The target is a bacterial phosphohistidine phosphatase: MDSYLILLRHAETQIGFRDHDRKLTKKGKSEGKKVAELLVNKYQNLRAISSTSKRTMQTSKFITDLLPGLKIDYLKELYLASSREMLDIIYEYSTYNKNIVCIGHNPGIHHLSLSLIKKSQIPQDLEIIKNKFPTSAMAVIKISENNWKNIYSNNNKLIEFIT

The starting binder is a nanobody: QVQLQESGGGLEQPGGSLRLSCATSGVTISSYFMGWYRQAPGKQRELVATFFNKDSTDYADFVEGRFTISRDNAKNTVYLQMNGLRPEDTAVYYCHADPKDLANLGGDEYWGQGTQVTVSS

Co-folded model of the target and the binder:
């Protein structure tokens, strides 16, 4: 059974006064729904962690709408987390035979994806992720040898990058 | 011994310009995702601009094309050119180094001490 790390950036967000409380745009809701459908249809045995911001909670809700039994751990420490903070939390929540979905923010989620990937199953996806990680984008990373300890080895494979 | 030292802040009028510099020692900036963050009083620190490879950058939405991040690898220095300054840009601006190789570099990020930018209302 493969172990996948799924890095999902929150959907497009309105401009607002308090950053933590900014809500998704109408376009963001549409795009967030689409990526949630792709995620749920392609990947099983999910464990989900998310930042506590409104935009990440709204994005993650599209996943639980499709999987009502999925519990999401909402973690303040993921709010605007650096790549290393995010990595340590992902490892803490890693479990044998579970895929991990992490709903978070740039630049940490983008920097982390670049730090983890040694090669890509789809060469074009590597070129895209090197240049951008837009809202609602999802990076699917296969963990080397299906062992979560190897996440720190930086020898993982990008399976796909959905933008 | 890692040091990130910001300079170039100061007092400016609306519509004015400033150029921030981040001189680094103890690290090679090409081994890091270099970036700029800001923090206004009573607010959370927020991204302004960052590199995610040699030639590619990302900016926060509030920048609206007014700021440009750049770097000089030979001088081990990162810059933020700030144009069209507004009172809401008033904040302490921090240089940030996020390691590209989390295993070999010990995984540590680094922050500068910050430089104050004040835009009069």
């Amino acid at each position: 059974m493969d172990s996948y790390l799924i890095l999902l950036r929150h959907a497009e967000t309105q401009i607002g006064f308090r950053d933590h409380d900014r809500k998704l745009t109408k376009k963001g809701k549409s795009e967030g729904k689409k990526v949630a459908e792709l995620l749920v249809n392609k990947y099983q045995n999910l464990r989900a962690i998310s930042s506590t911001s409104k935009r990440t909670m709204q994005t993650s809700k599209f996943i639980t709408d499709l999987l009502p039994g999925l519990k999401i751990d909402y973690l303040k420490e993921l709010y605007l987390a650096s790549s290393r903070e995010m990595l340590d939390i992902i490892y803490e929540y890693s479990t044998y035979n579970k895929n991990i979905v992490c709903i978070g923010h740039n630049p940490g989620i983008h920097h982390l994806s670049l730090s983890l990937i040694k090669k890509s199953q789809i060469p074009q996806d590597l070129e895209i992720i090197k240049n951008k990680f837009p809202t609602s984008a999802m990076a699917v990373i296969k963990i080397s040898e299906n062992n979560w300890k190897n996440i720190y080895s930086n020898n993982n494979k990008l399976i796909e990058f959905i933008t | 011994q890692v040091q990130l030292q910001e300079s170039g802040g100061g007092l400016e009028q609306p519509g004015g310009s400033l150029r921030l510099s981040c001189a680094t020692s103890g690290v090679t900036i090409s081994s890091y995702f270099m970036g700029w963050y800001r923090q206004a009083p009573g607010k959370q620190r927020e991204l302004v601009a960052t590199f995610f490879n040699k030639d590619s950058t990302d900016y926060a939405d509030f920048v609206e094309g007014r700021f440009t991040i750049s770097r000089d690898n030979a001088k081990n220095t990162v810059y933020l050119q700030m144009n069209g300054l507004r009172p809401e840009d008033t904040a302490v601006y921090y240089c940030h180094a996020d390691p590209k190789d989390l295993a070999n570099l010990g995984g540590d990020e680094y922050w500068g001490q910050g430089t104050q930018v004040t835009v009069s209302s």

The site is largely helical. The target's His111 lies at its centre, near Pro107, His110, Leu114 and Ser115. The nanobody's CDR1 and CDR2 loops meet this patch, with CDR2 extending to the target's Lys130 and Asn131, while CDR3 reaches the target's Ser83, Arg84 and Leu87. Residues are numbered sequentially along each chain, not by an antibody scheme.

All structures and binding effects here are computational predictions, not experimental measurements. Each trial is compared with the working design, the best one so far.

## Trial 1: F33Y/D101Y

With F33Y/D101Y in place, predicted binding falls. In the starting design, Phe33 of CDR1 rests against the target's His111 and Leu114, and Asp101 of CDR3 hydrogen-bonds to the target's Asn154. The variant has no reliable pose, so the effects of the added hydroxyl at 33 and the bulky ring at 101 cannot be traced. Neither change is kept.

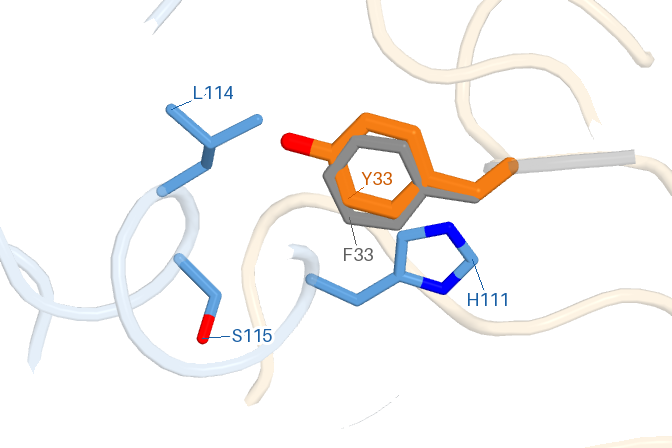
F33Y beside the target's His111, Leu114 and Ser115, with the old side chain gray, the new one orange and target residues blue. Dashes in these pictures mark polar contacts in a single prediction; a bond that most other predictions lack is treated as absent in the text.

## Trial 2: L102V

Once L102V is made, the binder is expected to grip the target far more loosely. Leu102 in CDR3 lies against the target's Leu87 and Ser115. Valine is shorter and branches closer to the backbone, so it may fail to reach them, although the variant's placement is too uncertain to confirm this. Leucine stays.

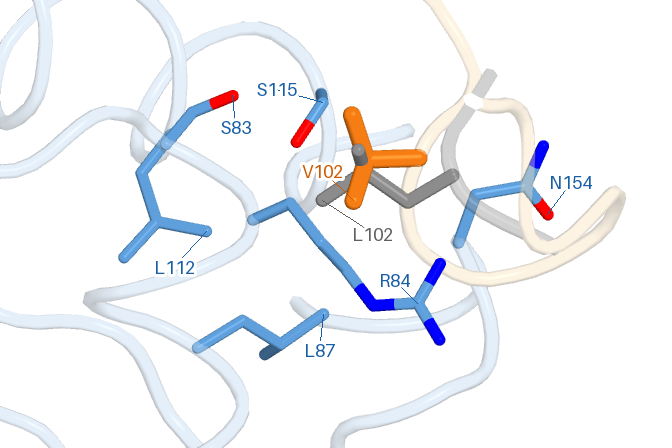
L102V among the target's Arg84, Leu87, Leu112 and Ser115.

## Trial 3: F52I

The F52I variant is predicted to bind much more strongly. In CDR2, Phe52 spreads across the target's His110, Lys130, Asn131 and Lys132, whereas Ile52 packs against His110 alone. The contacts do not explain the gain, though a compact hydrophobic group may sit more easily than a broad ring beside these polar residues. F52I enters the working design.

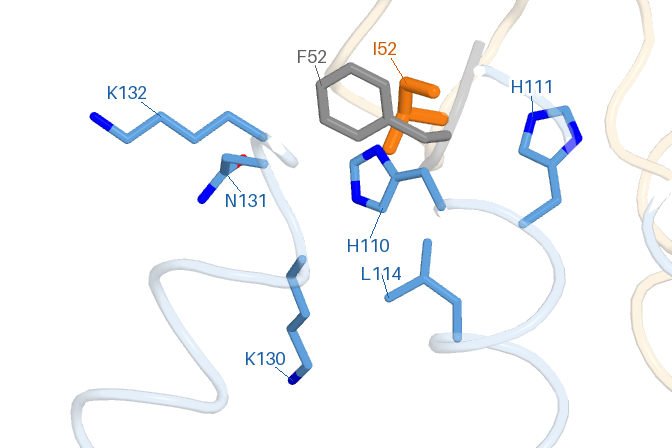
F52I near the target's His110, Lys130, Asn131 and Lys132.

## Trial 4: S56D

Judged against the working design, the S56D variant's modelled hold is looser. Ser56 in CDR2 hydrogen-bonds to the backbone of the target's Asn131, but Asp56 only grazes Lys130 and Asn131. The binder's Asn53 also loses its bond to the Lys130 backbone. Aspartate's side chain cannot normally donate a hydrogen bond, which may explain the poor fit. Serine stays.

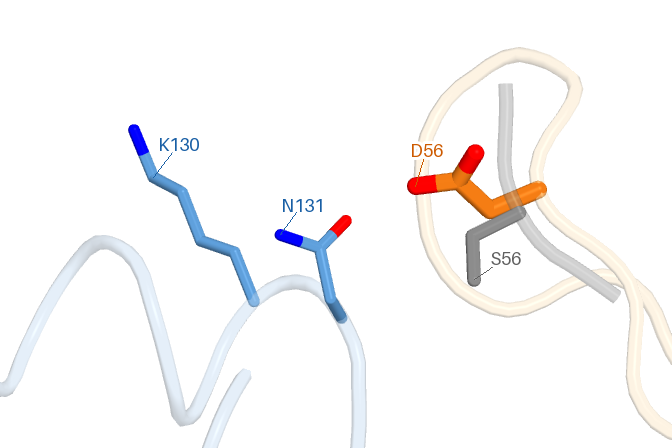
S56D beside the target's Lys130 and Asn131.

## Trial 5: K100S

Variant K100S behaves in the prediction as a severely compromised binder, with no dependable pose. Lys100 in CDR3 bonds to the target's Ser115 through its backbone, which serine could do too, so that contact does not account for the loss. The lysine side chain may help shape the loop, and it is retained.

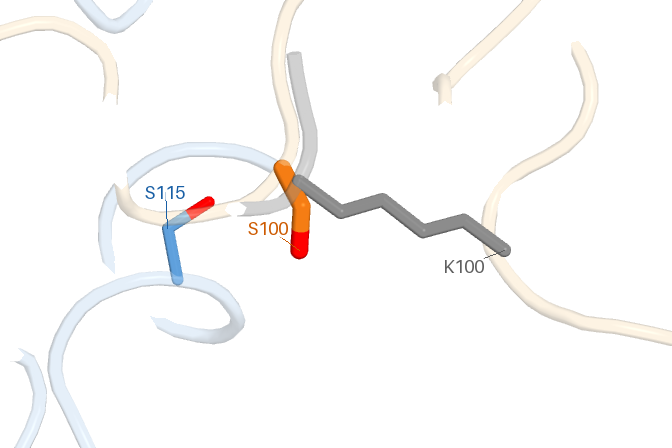
K100S near the target's Ser115, with the variant laid onto the earlier design's pose.

## Trial 6: I52V/N53L

With I52V/N53L in place, computed binding falls. Val52 still meets the target's His110 and adds Asn131. Leu53 lies against the target's Leu114 and Lys130, but gives up the hydrogen bond from Asn53 to the Lys130 backbone. A new bond between the binder's Asp58 and the target's Asn106 apparently does not compensate. Either CDR2 change could be responsible, and both are dropped.

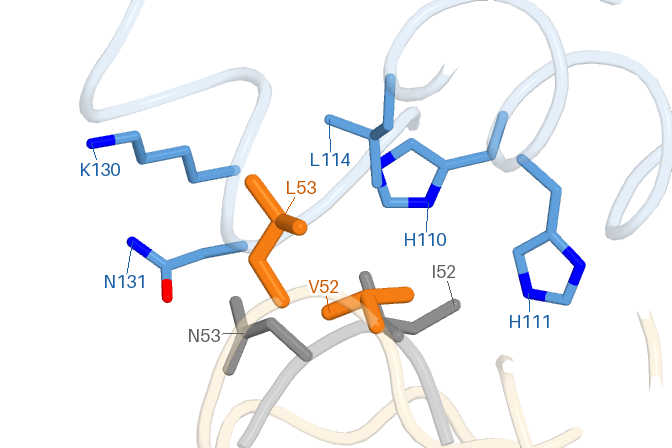
I52V/N53L near the target's His110, Leu114, Lys130 and Asn131.

## Trial 7: G106S/E109I

Once G106S/E109I is made, the predicted grip is far looser. In the working design, the backbone of CDR3's Gly106 bonds to the target's Arg84, while Glu109 bonds to the target's Ser82 despite the like charge of nearby Glu85.

The variant docks differently. Ser106 has no lasting contact, and Ile109 lies against the target's His110, Asn131 and Lys132, pairing backbones with Asn131. Removing a possible repulsion may count for little when the original CDR3 attachments go too. The pair is discarded.

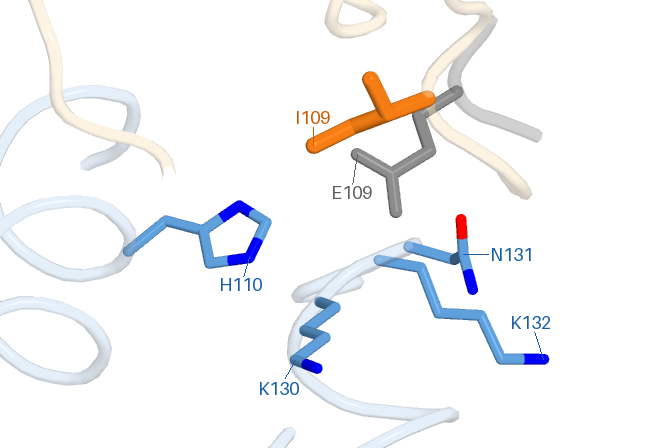
E109I near the target's His110, Asn131 and Lys132, with the old binder laid onto the new pose.

## Trial 8: D98Y/G107S

The D98Y/G107S variant is expected to bind much less strongly. In CDR3, Asp98 hydrogen-bonds to the target's Ser83 and His111. Tyr98 covers Ser82 through Arg84 and bonds to Ser83 and the Arg84 backbone, but loses the His111 link. Ser107 packs and bonds with Arg84, which Gly107 holds through its backbone.

Elsewhere, the binder's Leu102 leaves the target's Leu87, and its Glu109 moves away from Glu85. The new contacts seem to come at the expense of the loop's seating, so neither change is kept.

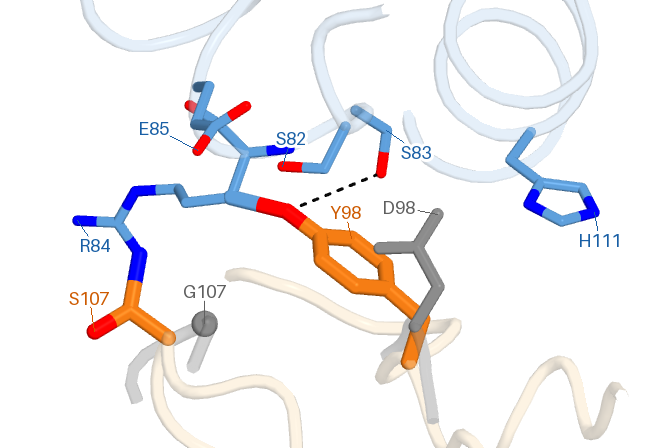
D98Y/G107S near the target's Ser82, Ser83, Arg84 and His111.

## Trial 9: F33Q/I52Y/L102Y

Judged against the working design, the predicted hold of F33Q/I52Y/L102Y is far looser, and its pose is unresolved. Polar groups arrive in all three CDR loops, at positions that otherwise pack against the target: 33 on His111 and Leu114, 52 on His110, and 102 on Arg84, Leu87 and Ser115. The individual effects cannot be separated, and the working design stands.

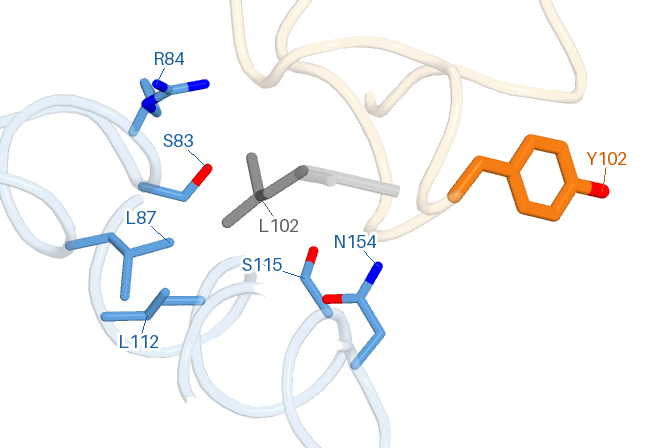
L102Y near the target's Arg84, Leu87 and Ser115, with the variant laid onto the earlier design's pose.

## Trial 10: G106P/G107S

Variant G106P/G107S is modelled as a compromised binder. Both CDR3 glycines bond to the target's Arg84 through their backbones. Ser107 preserves its bond and adds another, but Pro106 makes no persistent contact. Glycine allows backbone shapes that other residues, especially proline, resist, and the loop may need that freedom. Both glycines remain.

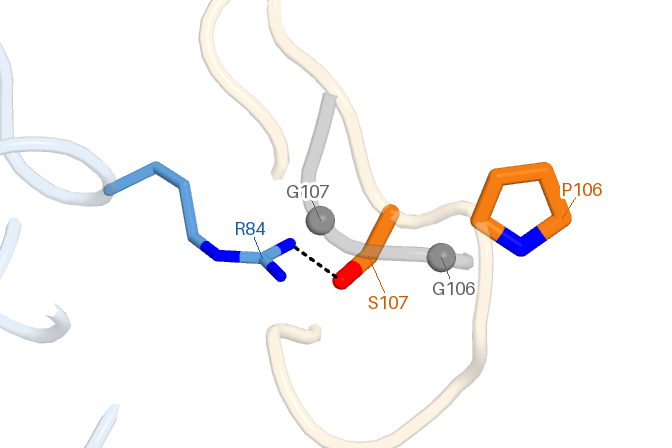
G106P/G107S beside the target's Arg84.

## Trial 11: I52T/A103V/G107D

With I52T/A103V/G107D in place, predicted binding falls sharply and no trustworthy pose emerges. Threonine puts a hydroxyl where Ile52 meets the target's His110. Valine enlarges Ala103, which just brushes the target's Tyr152, Ser153 and Asn154, and aspartate replaces a glycine bonded to the target's Arg84. Any of them could be costly, and none is kept.

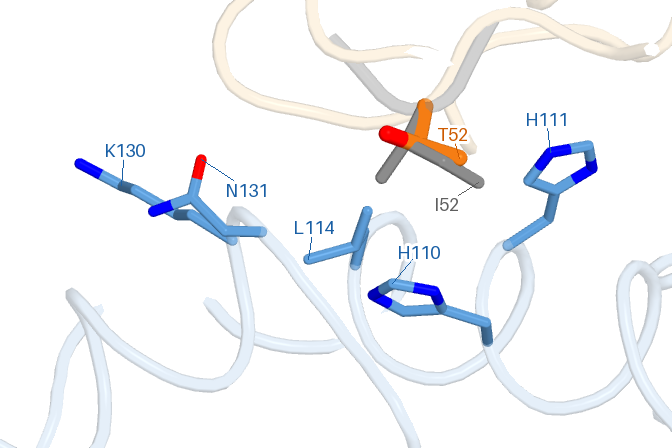
I52T near the target's His110, Leu114 and Asn131, with the variant laid onto the earlier design's pose.

## Trial 12: S56N/L102F

Once S56N/L102F is made, the binder is expected to grip more tightly. Phe102 keeps leucine's contacts with the target's Arg84, Leu87 and Ser115 and extends to Ser83, Leu112 and Leu116, suggesting that the ring fills this partly hydrophobic pocket better.

Asn56, which can donate hydrogen bonds as serine does, both bonds to and packs against the target's Asn131. The binder also gains bonds from Asn53 to Asn131 and from the Pro99 backbone to Ser115. The two changes share the credit and join the working design.

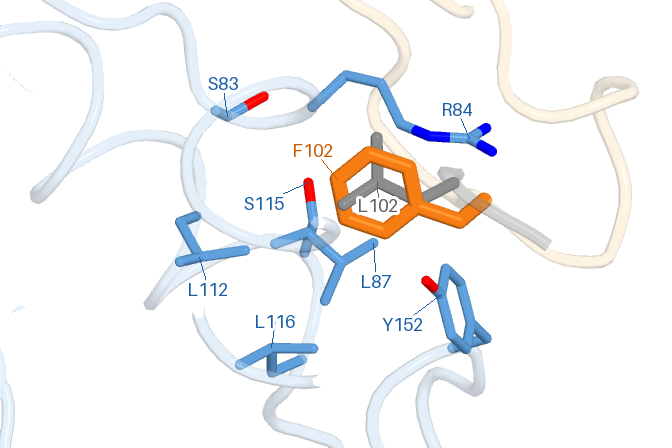
L102F among the target's Ser83, Arg84, Leu87, Leu112, Ser115 and Leu116.

## Trial 13: K54E/D98E/A103S

The K54E/D98E/A103S variant is predicted to bind more strongly. Glu98 keeps aspartate's bonds to the target's Ser83 and His111. Its longer side chain also bonds to the Ser83 backbone and packs against Ser82, Ser83 and His111. Ser103 forms a backbone-to-backbone hydrogen bond with the target's Tyr152, which alanine only skims.

Position 54 in CDR2 has no stable target contact as lysine or glutamate. The CDR3 gains offer a plausible explanation, but no change is isolated. All three are carried forward.

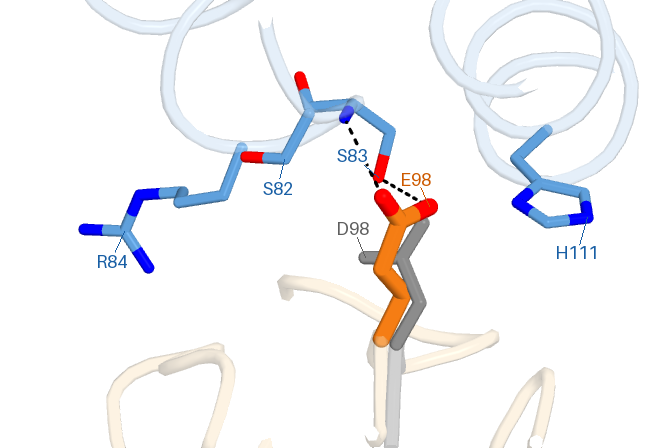
D98E beside the target's Ser82, Ser83, Arg84 and His111.

## Trial 14: I52A

Judged against the working design, the I52A variant's computed hold is far looser. Ala52 scarcely reaches the target's His110, Leu114 and Lys130. The pose shifts, and the binder's Glu98 loses its packing against the target's Ser82. With phenylalanine also inferior here, the position appears to need a side chain of intermediate size. Isoleucine stays.

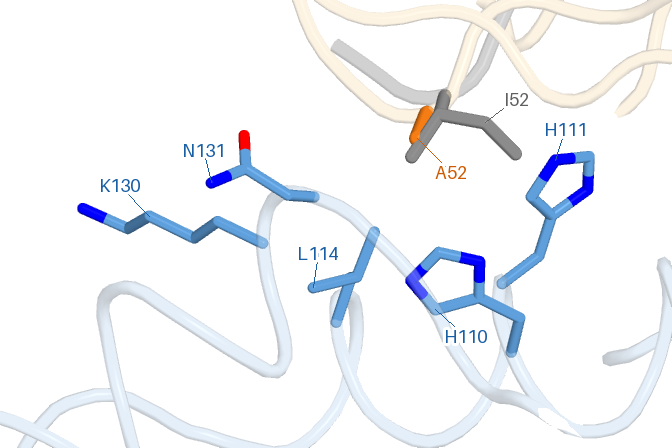
I52A near the target's His110, Leu114 and Lys130.

## Trial 15: F33Y

Variant F33Y, now made alone, behaves as a compromised binder in the prediction. Tyr33 keeps phenylalanine's contact with the target's His111 but loses Leu114. The added hydroxyl may be poorly accommodated near that hydrophobic side chain. Phenylalanine is retained.

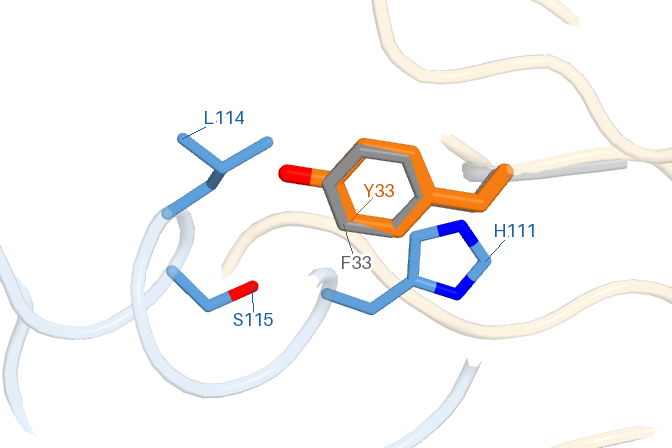
F33Y beside the target's His111, Leu114 and Ser115.

## Trial 16: E98Y

With E98Y in place, modelled binding falls steeply. Tyr98 lies against the target's Ser83, Arg84 and His111, but makes none of glutamate's hydrogen bonds. The binder's Phe102 also loses contact with Ser83 and Arg84. As in trial 8, tyrosine at 98 comes with a lost His111 bond and poorer packing at 102, suggesting that the ring disturbs both. Glutamate stays.

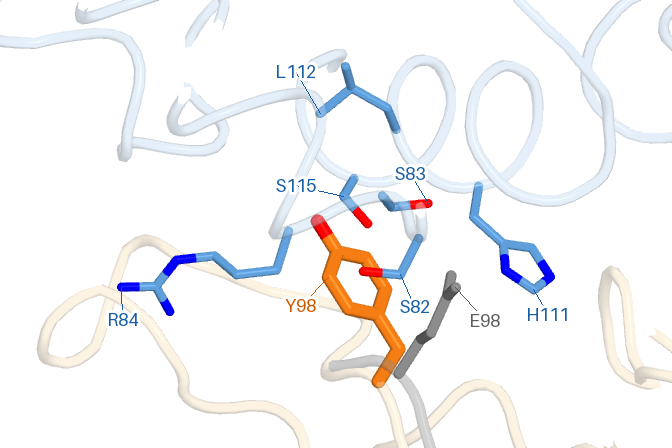
E98Y near the target's Ser82, Ser83, Arg84 and His111.

## Trial 17: F33P/I52T/F102Y

Once F33P/I52T/F102Y is made, the expected grip is far looser, and the binder cannot be placed with confidence. Proline removes the ring that covers the target's His111 and Leu114, and threonine makes the His110 contact more polar. Tyrosine adds a hydroxyl to the ring lying against the target's Leu87, Leu112 and Tyr152. No single cause can be assigned, and all three are dropped.

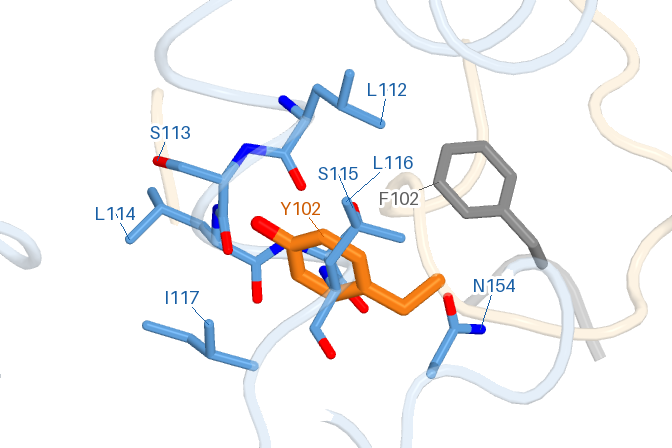
F102Y near the target's Leu112, Ser115 and Leu116, with the variant laid onto the earlier design's pose.

## Trial 18: H96T

The H96T variant is predicted to bind less strongly. His96 in CDR3 only brushes the target's Ser82, and Thr96 has no consistent contact. The binder's Glu98 also loses its packing against Ser82, so histidine may serve mainly to support that neighbour. It is retained.

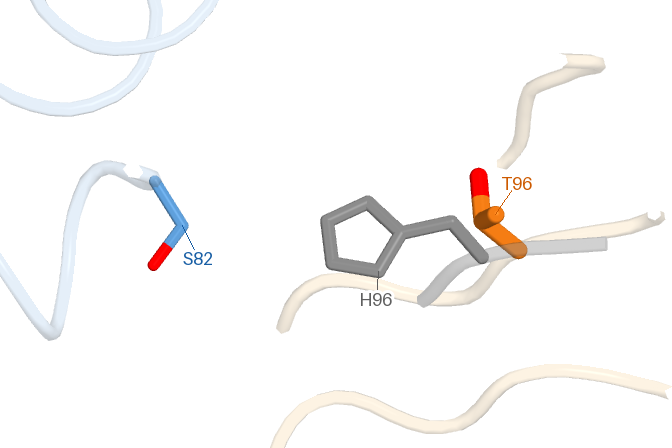
H96T near the target's Ser82.

## What the target favors

The best design overall comes from trial 13. It carries F52I/K54E/S56N/D98E/L102F/A103S, has a confidently modelled interface and is predicted to bind far better than the starting nanobody.

Its sequence is: QVQLQESGGGLEQPGGSLRLSCATSGVTISSYFMGWYRQAPGKQRELVATFINEDNTDYADFVEGRFTISRDNAKNTVYLQMNGLRPEDTAVYYCHAEPKDFSNLGGDEYWGQGTQVTVSS

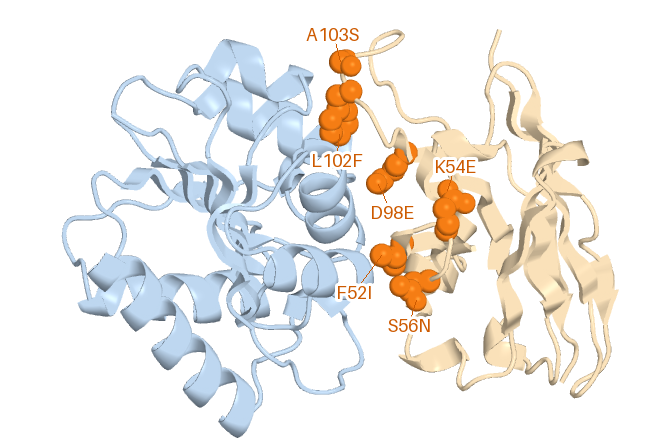
The final complex, with the target pale blue, the binder pale orange and side chains that differ from the start shown as orange spheres.

The predictions favor three hydrophobic side chains on the binder, each sized to its place. Phe33 covers the target's His111 and Leu114, medium-sized Ile52 meets His110, and position 102 needs enough reach, as leucine or phenylalanine provides, for the pocket around Leu87 and Ser115. The binder's Leu47 and Thr50 add packing on the target's Pro107.

Polar contacts surround this packing. The predictions favor an acidic residue at binder position 98, linking the target's Ser83 and His111, and neutral hydrogen-bond donors at 53 and 56 for Lys130 and Asn131. The binder's backbone bonds to the target's His111 from Phe51, to Ser115 from Lys100, to Tyr152 from Ser103, and to Arg84 from Gly106 and Gly107. Its Asp108 forms a salt bridge with that same arginine.

The predictions argue against tyrosine at 33 or 98, alanine or phenylalanine at 52, aspartate at 56 and valine at 102. They also favor preserving His96, Lys100 and, on evidence from combined changes only, the two CDR3 glycines, all of which may help hold the loop against the target.